Design review of a nanobody against a Blautia HPr protein

The surface this nanobody covers is mostly helical. One helix of the target, an HPr family phosphocarrier protein from Blautia, presents small polar side chains between a valine and a lysine, and a neighbouring helix adds a hydrophobic patch of isoleucine and leucines.

Target sequence: MILEVMLNSEKDAVDFVSKITTFPEHVDLSYGHYSVDAKSILGVLGIGVGKKVRLSVYSDDTKTLEESIRGYIAS

Starting nanobody: QVQLVESGGGLVQAGGSLRLSCAASGITLSESNMAWYRQDPGKQRALVARILIGGDTYYDDSVKGRFTISRDNAKNTVHLQMNSLKPEDTAVYYCNALDIWRTRHYWGQGTQVTVSS

The two are predicted to dock like this:
Amino acid sequence: MILEVMLNSEKDAVDFVSKITTFPEHVDLSYGHYSVDAKSILGVLGIGVGKKVRLSVYSDDTKTLEESIRGYIAS
Amino acid sequence: QVQLVESGGGLVQAGGSLRLSCAASGITLSESNMAWYRQDPGKQRALVARILIGGDTYYDDSVKGRFTISRDNAKNTVHLQMNSLKPEDTAVYYCNALDIWRTRHYWGQGTQVTVSS
């Protein structure tokens, strides 16, 4: 599963990571050439805030994860 | 050093209530995801309730409507209010903290809850 997400602040990034860490699936956040573990707050902040980034969820069933982060999903 | 200390367990009759507490030192609970797990003999720990940094809560289906997790950031404590207790709620309950910045879990020693019929 690939989603576009946007985090507008450090506070958003902390909230996002706190939610992602509750899921057992492997999750990556990427922008351009950079790819980090979405469960690492330092990695996510290294990607940066205020821009659309790619979220890769390695799972067959992502409905609960999507609902948890719905506020960050960009369209 | 990080320490989580549970209290409030004990023996209670079915239909009764208990309030578990978890006091933390060495970490700030407002920057942690907090959870209560239970462990039955010979089984892995199972999630009972969770409260995230942002305040969102999760409950296992077997405890929804009966248990409430809450956090007091000023006292650096987390609680589990256990109402309408059933014999099947009997287990050792553990407090868990996930420090988001360190990406590290911490556990308490556990507190026994025994519900008699």

All structures and binding effects described here are computed by a prediction model, and none has been measured in a laboratory. Residues are numbered sequentially along each chain, not by an antibody scheme. Each round makes one or more swaps in the template, meaning the best nanobody so far.

Round 1 combines N33Y in CDR1 with G54F and D56I in CDR2. The binder's Asn33 rests on the target's Ser18 and hydrogen bonds to its backbone and to Thr21. Gly54 grazes target Asp15, and Asp56 forms a salt bridge with target Lys19. The variant is predicted to bind far worse, and it has no reliable pose. Added bulk and the lost charge pair are both plausible causes, but they cannot be separated here.

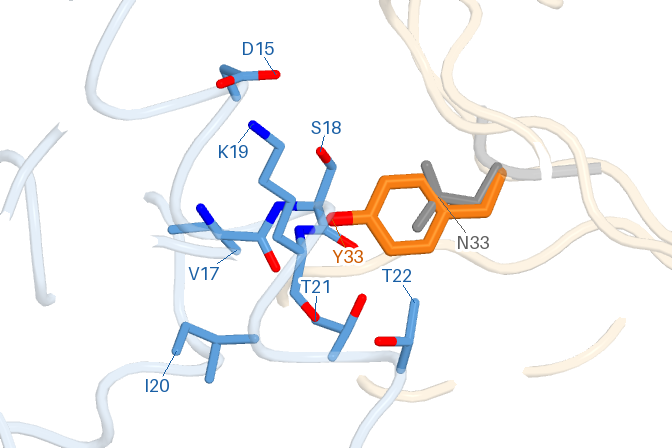
N33Y overlaid on the template's pose, with the old side chain in gray, the new one in orange and target residues, including Ser18 and Thr21, in blue. The close-ups each come from a single predicted structure, whose polar contacts are dashed; some don't hold up in repeat predictions, and the text doesn't count them.

Round 2 tries N33P alone, replacing the same asparagine beside target Ser18 and Thr21. It comes out far behind in the prediction, and the nanobody cannot be placed with confidence. Proline has no side-chain amide for hydrogen bonding and also restricts the backbone, either of which could explain the result.

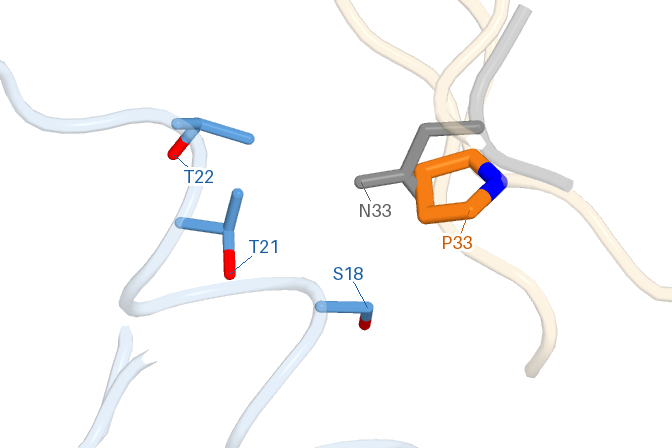
N33P beside target Ser18, Thr21 and Thr22.

Round 3 makes L52G, L98H and I100T. In the template, Leu52 lies against target Lys19 and Thr22, while in CDR3 Leu98 meets target Thr21 and Ile100 meets target Ser18 and Ile41. Together the swaps are predicted to weaken binding greatly. No dependable pose emerges, probably because so much nonpolar packing is removed at once.

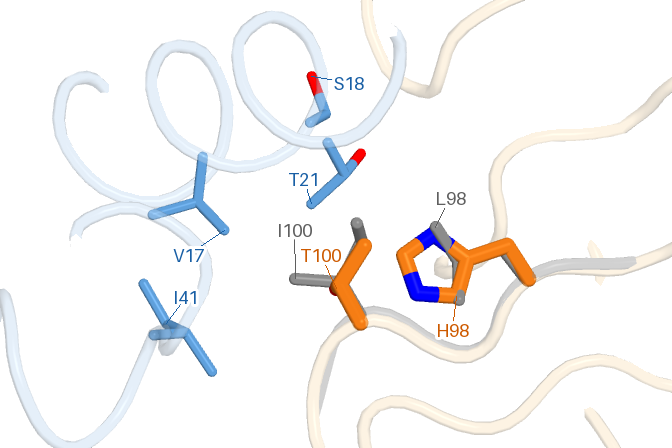
I100T and L98H overlaid on the template's pose, near target Val17, Ser18, Thr21 and Ile41.

Round 4 brings in N33H, R50S and L98K, at positions that touch the target's Ser18 and Thr21, its Thr22, and its Thr21, respectively. The set is predicted to be strongly deleterious, leaving the binding mode uncertain. Losing Asn33 may be enough, as round 2 suggests, though the other swaps could contribute.

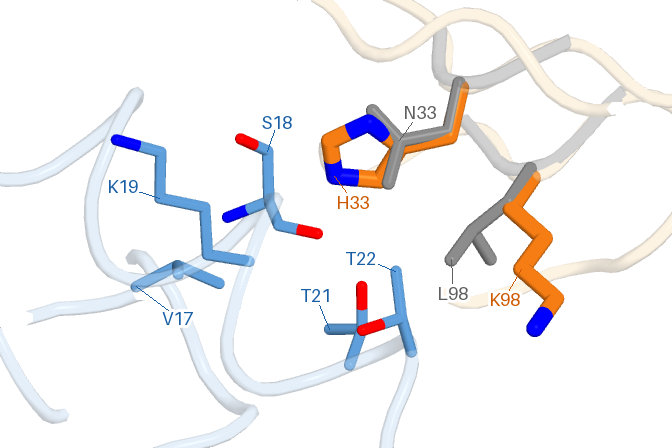
N33H and L98K overlaid on the template's pose, with target residues including Ser18, Thr21 and Thr22.

Round 5 makes T103R in CDR3, where the threonine only brushes target Lys39. This swap is predicted to strengthen binding. Arg103 forms a salt bridge with target Asp37 and lies along the target's loop residues Lys39 and Ser40, so the longer side chain seems to reach surface that threonine could not. Nearby, the binder's Ile100 shifts from target Ser18 to Val14 and Val17, and its Trp101 leaves Val14. That repacking may also count. T103R is carried into the template.

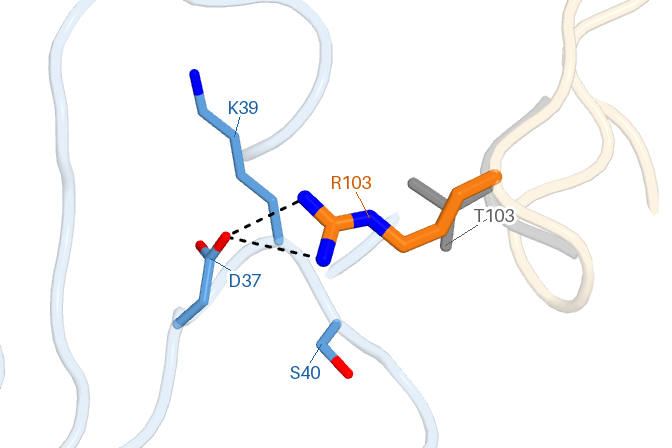
T103R with target Asp37, Lys39 and Ser40.

Round 6 tests N33E, at the asparagine that still sits against target Ser18 and bonds to its backbone. The swap is predicted to destabilize the complex severely, and no trustworthy pose remains. Glutamate is longer, carries a charge and lacks the amide's hydrogen bond donor, so being polar is apparently not enough this close to the helix.

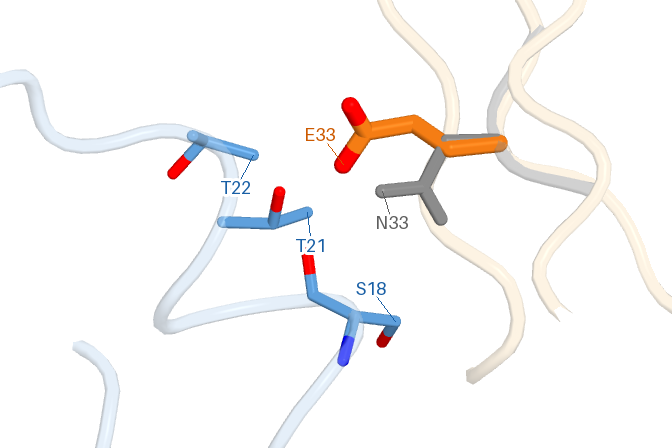
N33E overlaid on the template's pose, beside target Ser18, Thr21 and Thr22.

Round 7 makes L98I, changing the leucine that rests on target Thr21. The variant comes out behind in the prediction. Ile98 keeps no consistent contact with the target, and the binder's Leu52 loses touch with target Thr22. Isoleucine branches closer to the backbone than leucine, which probably leaves less bulk where Thr21 can meet it.

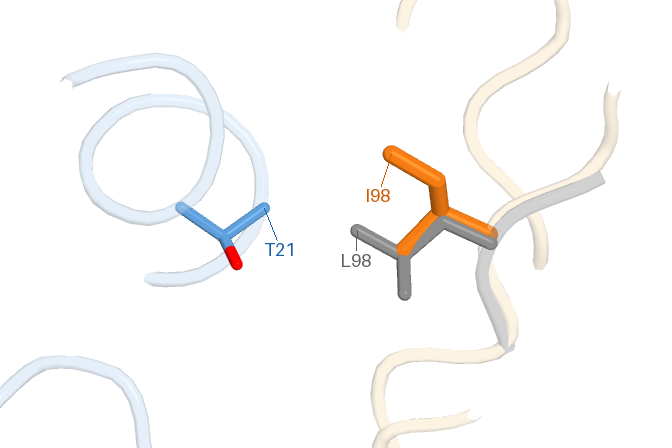
L98I with target Thr21.

Round 8 tries Y58E, at a CDR2 tyrosine with no lasting contact to the target. It is predicted to be neutral. Glu58 only skims target Thr22, consistent with a position on the rim of the interface, and the template keeps its tyrosine.

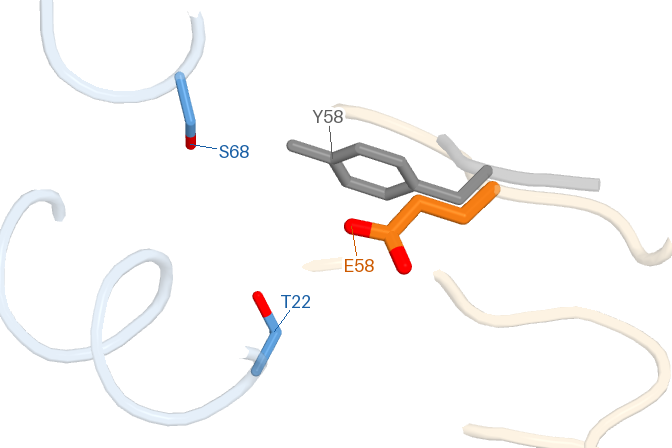
Y58E with target Thr22 and Ser68.

Round 9 combines R50S, Y58N and R103N. Arg50 leans on target Thr22, Tyr58 has no regular partner, and Arg103 engages target Asp37, Lys39 and Ser40. The combination is predicted to bind worse. Neither Ser50 nor Asn58 holds a contact and Asn103 merely grazes Lys39, although the binder's Trp101 regains target Val14. Shortening the arginines is the likely cost, but the share of each is unknown.

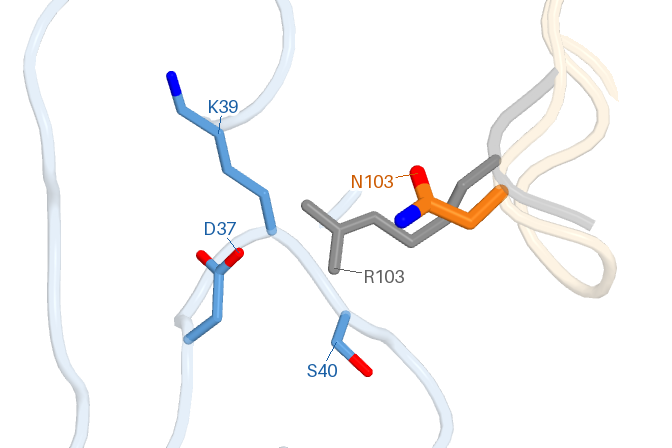
R103N with target Asp37, Lys39 and Ser40.

Round 10 makes E31Y, L98Y and W101F. Glu31 in CDR1 has no stable contact, Leu98 touches target Thr21, and Trp101 covers target Ile41, Leu42 and Leu45. This variant comes out ahead in the prediction. Tyr31 settles against target Val14, Tyr98 keeps the contact with Thr21 and adds a hydrogen bond to it, and Phe101 still covers Ile41 and Leu42. The binder's Asn33 and the backbone of its Ile53 also gain hydrogen bonds to target Ser18. Tyrosine offers both a ring and a hydroxyl, which may suit this partly polar helix, but no single swap can take the credit. All three join the template.

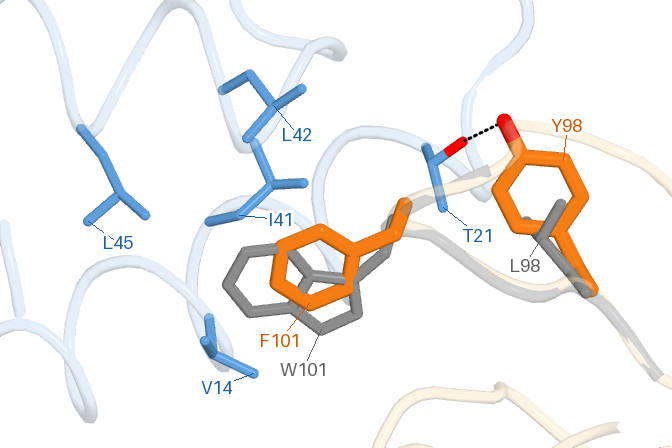
W101F and L98Y with target Val14, Thr21, Ile41, Leu42 and Leu45.

Round 11 introduces N33H, G54A and I100A. Asn33 is hydrogen bonded to target Ser18, Gly54 lies just within reach of target Asp15, and Ile100 sits among target Val14, Val17 and Ile41. The swaps are predicted to weaken binding sharply, with no convincing placement of the nanobody. A ring at position 33 may crowd the helix, and alanine at 100 would probably leave a hydrophobic gap.

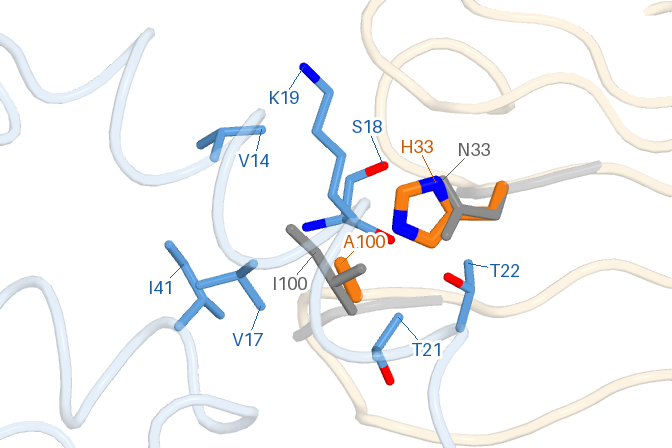
N33H and I100A overlaid on the template's pose, with target residues including Val14, Val17, Ser18 and Ile41.

Round 12 makes N33D, R50Y and G54W, where the old residues bond to target Ser18, rest on target Thr22 and brush target Asp15, respectively. The result falls far behind in the prediction. The nanobody adopts a different pose, with Asp33 faintly touching target Ile41 and Leu42, Tyr50 on target Val14 and Trp54 on target Leu42. The original arrangement presumably cannot accommodate the new charge, the larger rings or both.

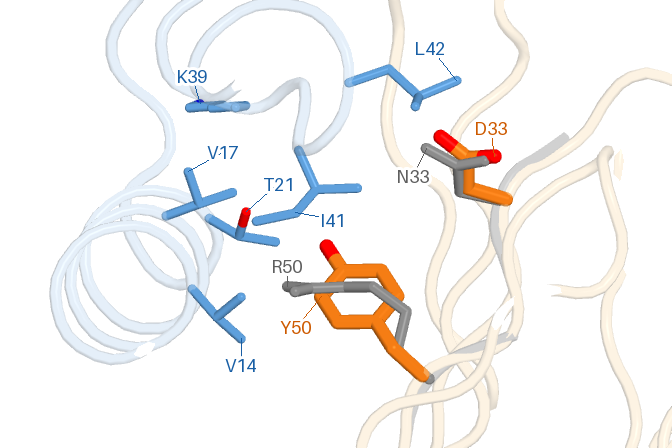
N33D and R50Y, with the template overlaid on the variant's pose, near target residues including Val14, Ile41 and Leu42.

Round 13 combines Y31T, G54A and R103Y. Tyr31 contacts target Val14, Gly54 skims target Asp15, and Arg103 pairs with target Asp37 while lying along Lys39 and Ser40. The set is predicted to be deleterious. Ala54 does press against Asp15, and Tyr103 meets target Ser40 and Ile41, hydrogen bonding to Ser40 and the backbone of Leu42. However, Thr31 no longer holds Val14, the binder's Phe101 loses Leu42, and the hydrogen bond to target Thr21 passes from Tyr98 to Asn33. The lost hydrophobic packing may outweigh the new contacts.

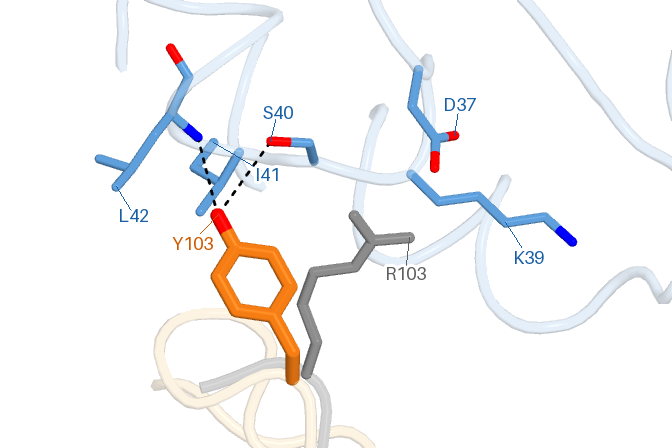
R103Y with target Asp37, Lys39, Ser40, Ile41 and Leu42.

Round 14 tries R103E alone, reversing the charge of the residue that engages target Asp37, Lys39 and Ser40. Predicted binding is about the same. Glu103 makes only glancing contact with Ser40, and the binder's Asn33 again replaces Tyr98 in bonding to target Thr21. The salt bridge therefore appears dispensable in this template, despite round 5, and the contacts do not explain why. Arg103 stays.

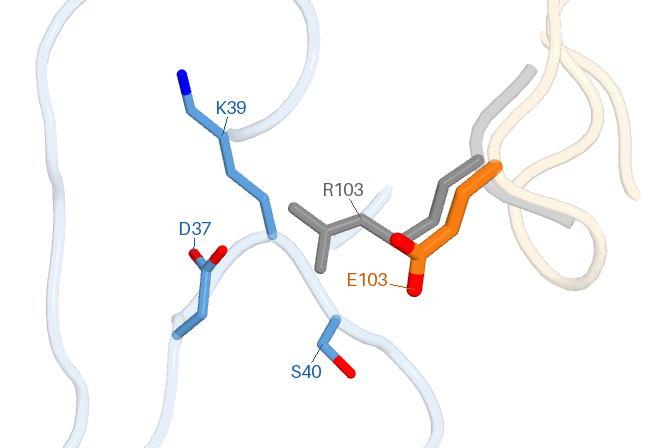
R103E with target Asp37, Lys39 and Ser40.

Round 15 makes R103H, replacing the same arginine beside target Asp37, Lys39 and Ser40. The swap is predicted to destabilize the complex. His103 rests on Ser40 alone, and the bond to target Thr21 moves from Tyr98 to Asn33 as before. Since glutamate gives up the same interactions at no evident cost, those losses cannot by themselves account for the result.

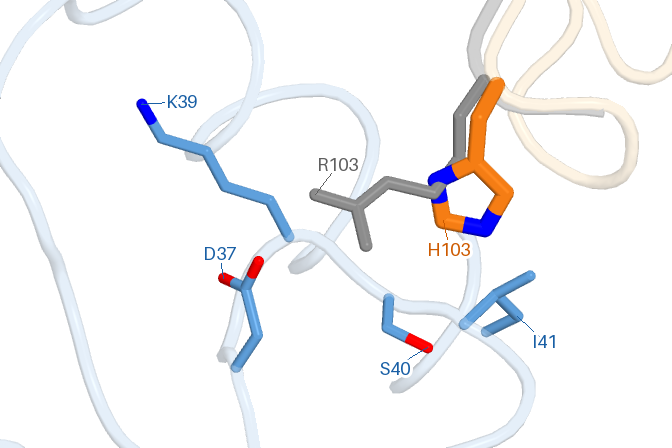
R103H with target Asp37, Lys39, Ser40 and Ile41.

Round 16 tests Y58H, at the tyrosine that has no regular partner on the target. The variant comes out level in the prediction and is not adopted. His58 finds no partner either, which fits round 8 in suggesting that this side chain matters little.

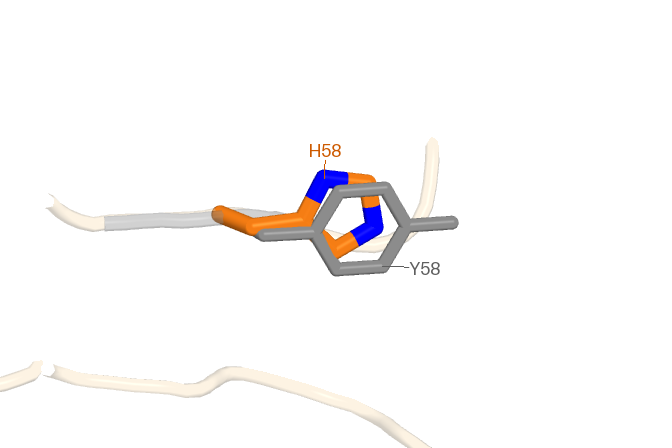
Y58H, with no target residue near enough to be drawn.

Round 17 makes F101I, changing the ring that covers target Ile41 and Leu42. The swap is predicted to be neutral. Ile101 only brushes Ile41, and the binder's Tyr98 loses its hydrogen bond to target Thr21. Neither that bond nor an aromatic ring at position 101 seems essential, though the template retains Phe101.

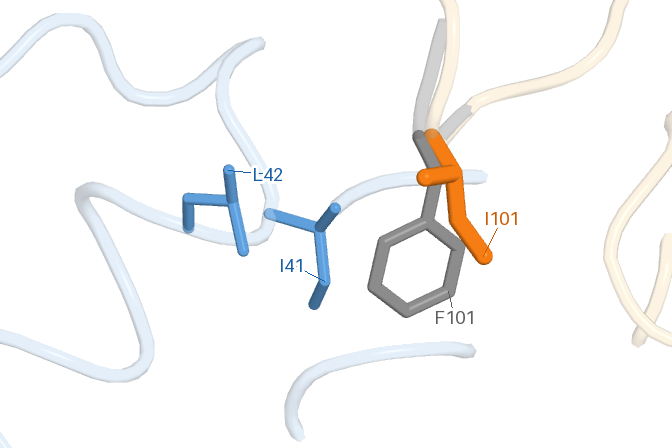
F101I with target Ile41 and Leu42.

Round 18 tries S30I, at a CDR1 serine that makes no sustained contact. Predicted binding is essentially unchanged, and the swap is left out. Ile30 also stays off the target, which probably explains the tolerance. The hydrogen bond from Tyr98 to target Thr21 again disappears without a clear penalty.

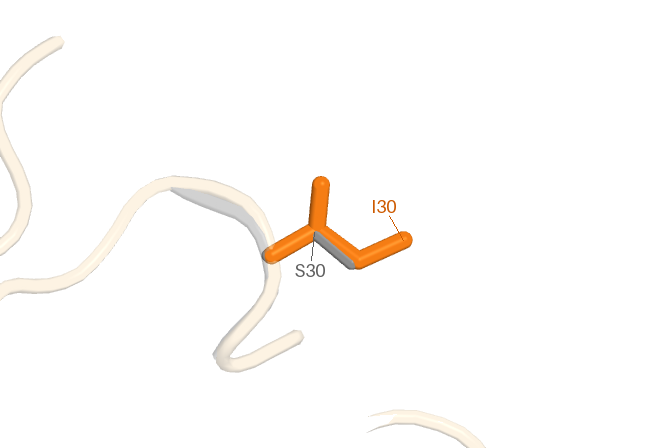
S30I, with no target residue near enough to be drawn.

The best design overall is the template from round 10, which carries E31Y, L98Y, W101F and T103R. It is predicted to bind far better than the starting nanobody, and its interface is modelled with confidence.

Final nanobody: QVQLVESGGGLVQAGGSLRLSCAASGITLSYSNMAWYRQDPGKQRALVARILIGGDTYYDDSVKGRFTISRDNAKNTVHLQMNSLKPEDTAVYYCNAYDIFRRRHYWGQGTQVTVSS

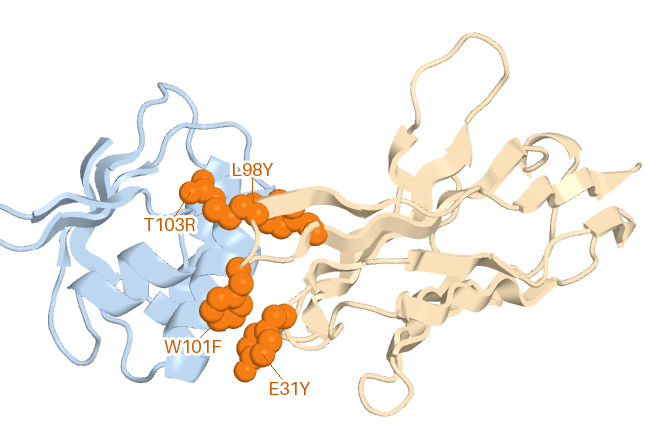
The whole final complex, with the target in pale blue, the binder in pale orange and the side chains that differ from the start as orange spheres.

The predictions favor a binder with a compact polar centre and nonpolar packing around it. That centre is Asn33, hydrogen bonded to target Ser18 alongside the backbone of the binder's Ile53. Every variant that replaces Asn33 falls far behind, although only proline and glutamate are tested alone. Around it, the favored design places Ile100 among target Val14, Val17 and Ile41, Tyr31 on target Val14, and at position 98 a side chain that reaches target Thr21, as leucine and tyrosine do and isoleucine does not. In CDR2 it keeps Arg50 on target Thr22, with hydrophobic Leu52 and acidic Asp56 at target Lys19. The evidence for positions 31, 50, 52, 56 and 100 comes only from combined swaps, so their individual weights are uncertain.

The edges allow more choice. Phenylalanine and isoleucine fare alike at position 101, and positions 30 and 58 tolerate the single swaps tried. At 103 the predictions favor arginine over threonine and histidine, but glutamate does about as well, so a positive charge is not required. They argue against replacing Asn33, against isoleucine at 98, and against combinations that shrink Leu52 or Ile100 or remove the packing on target Val14.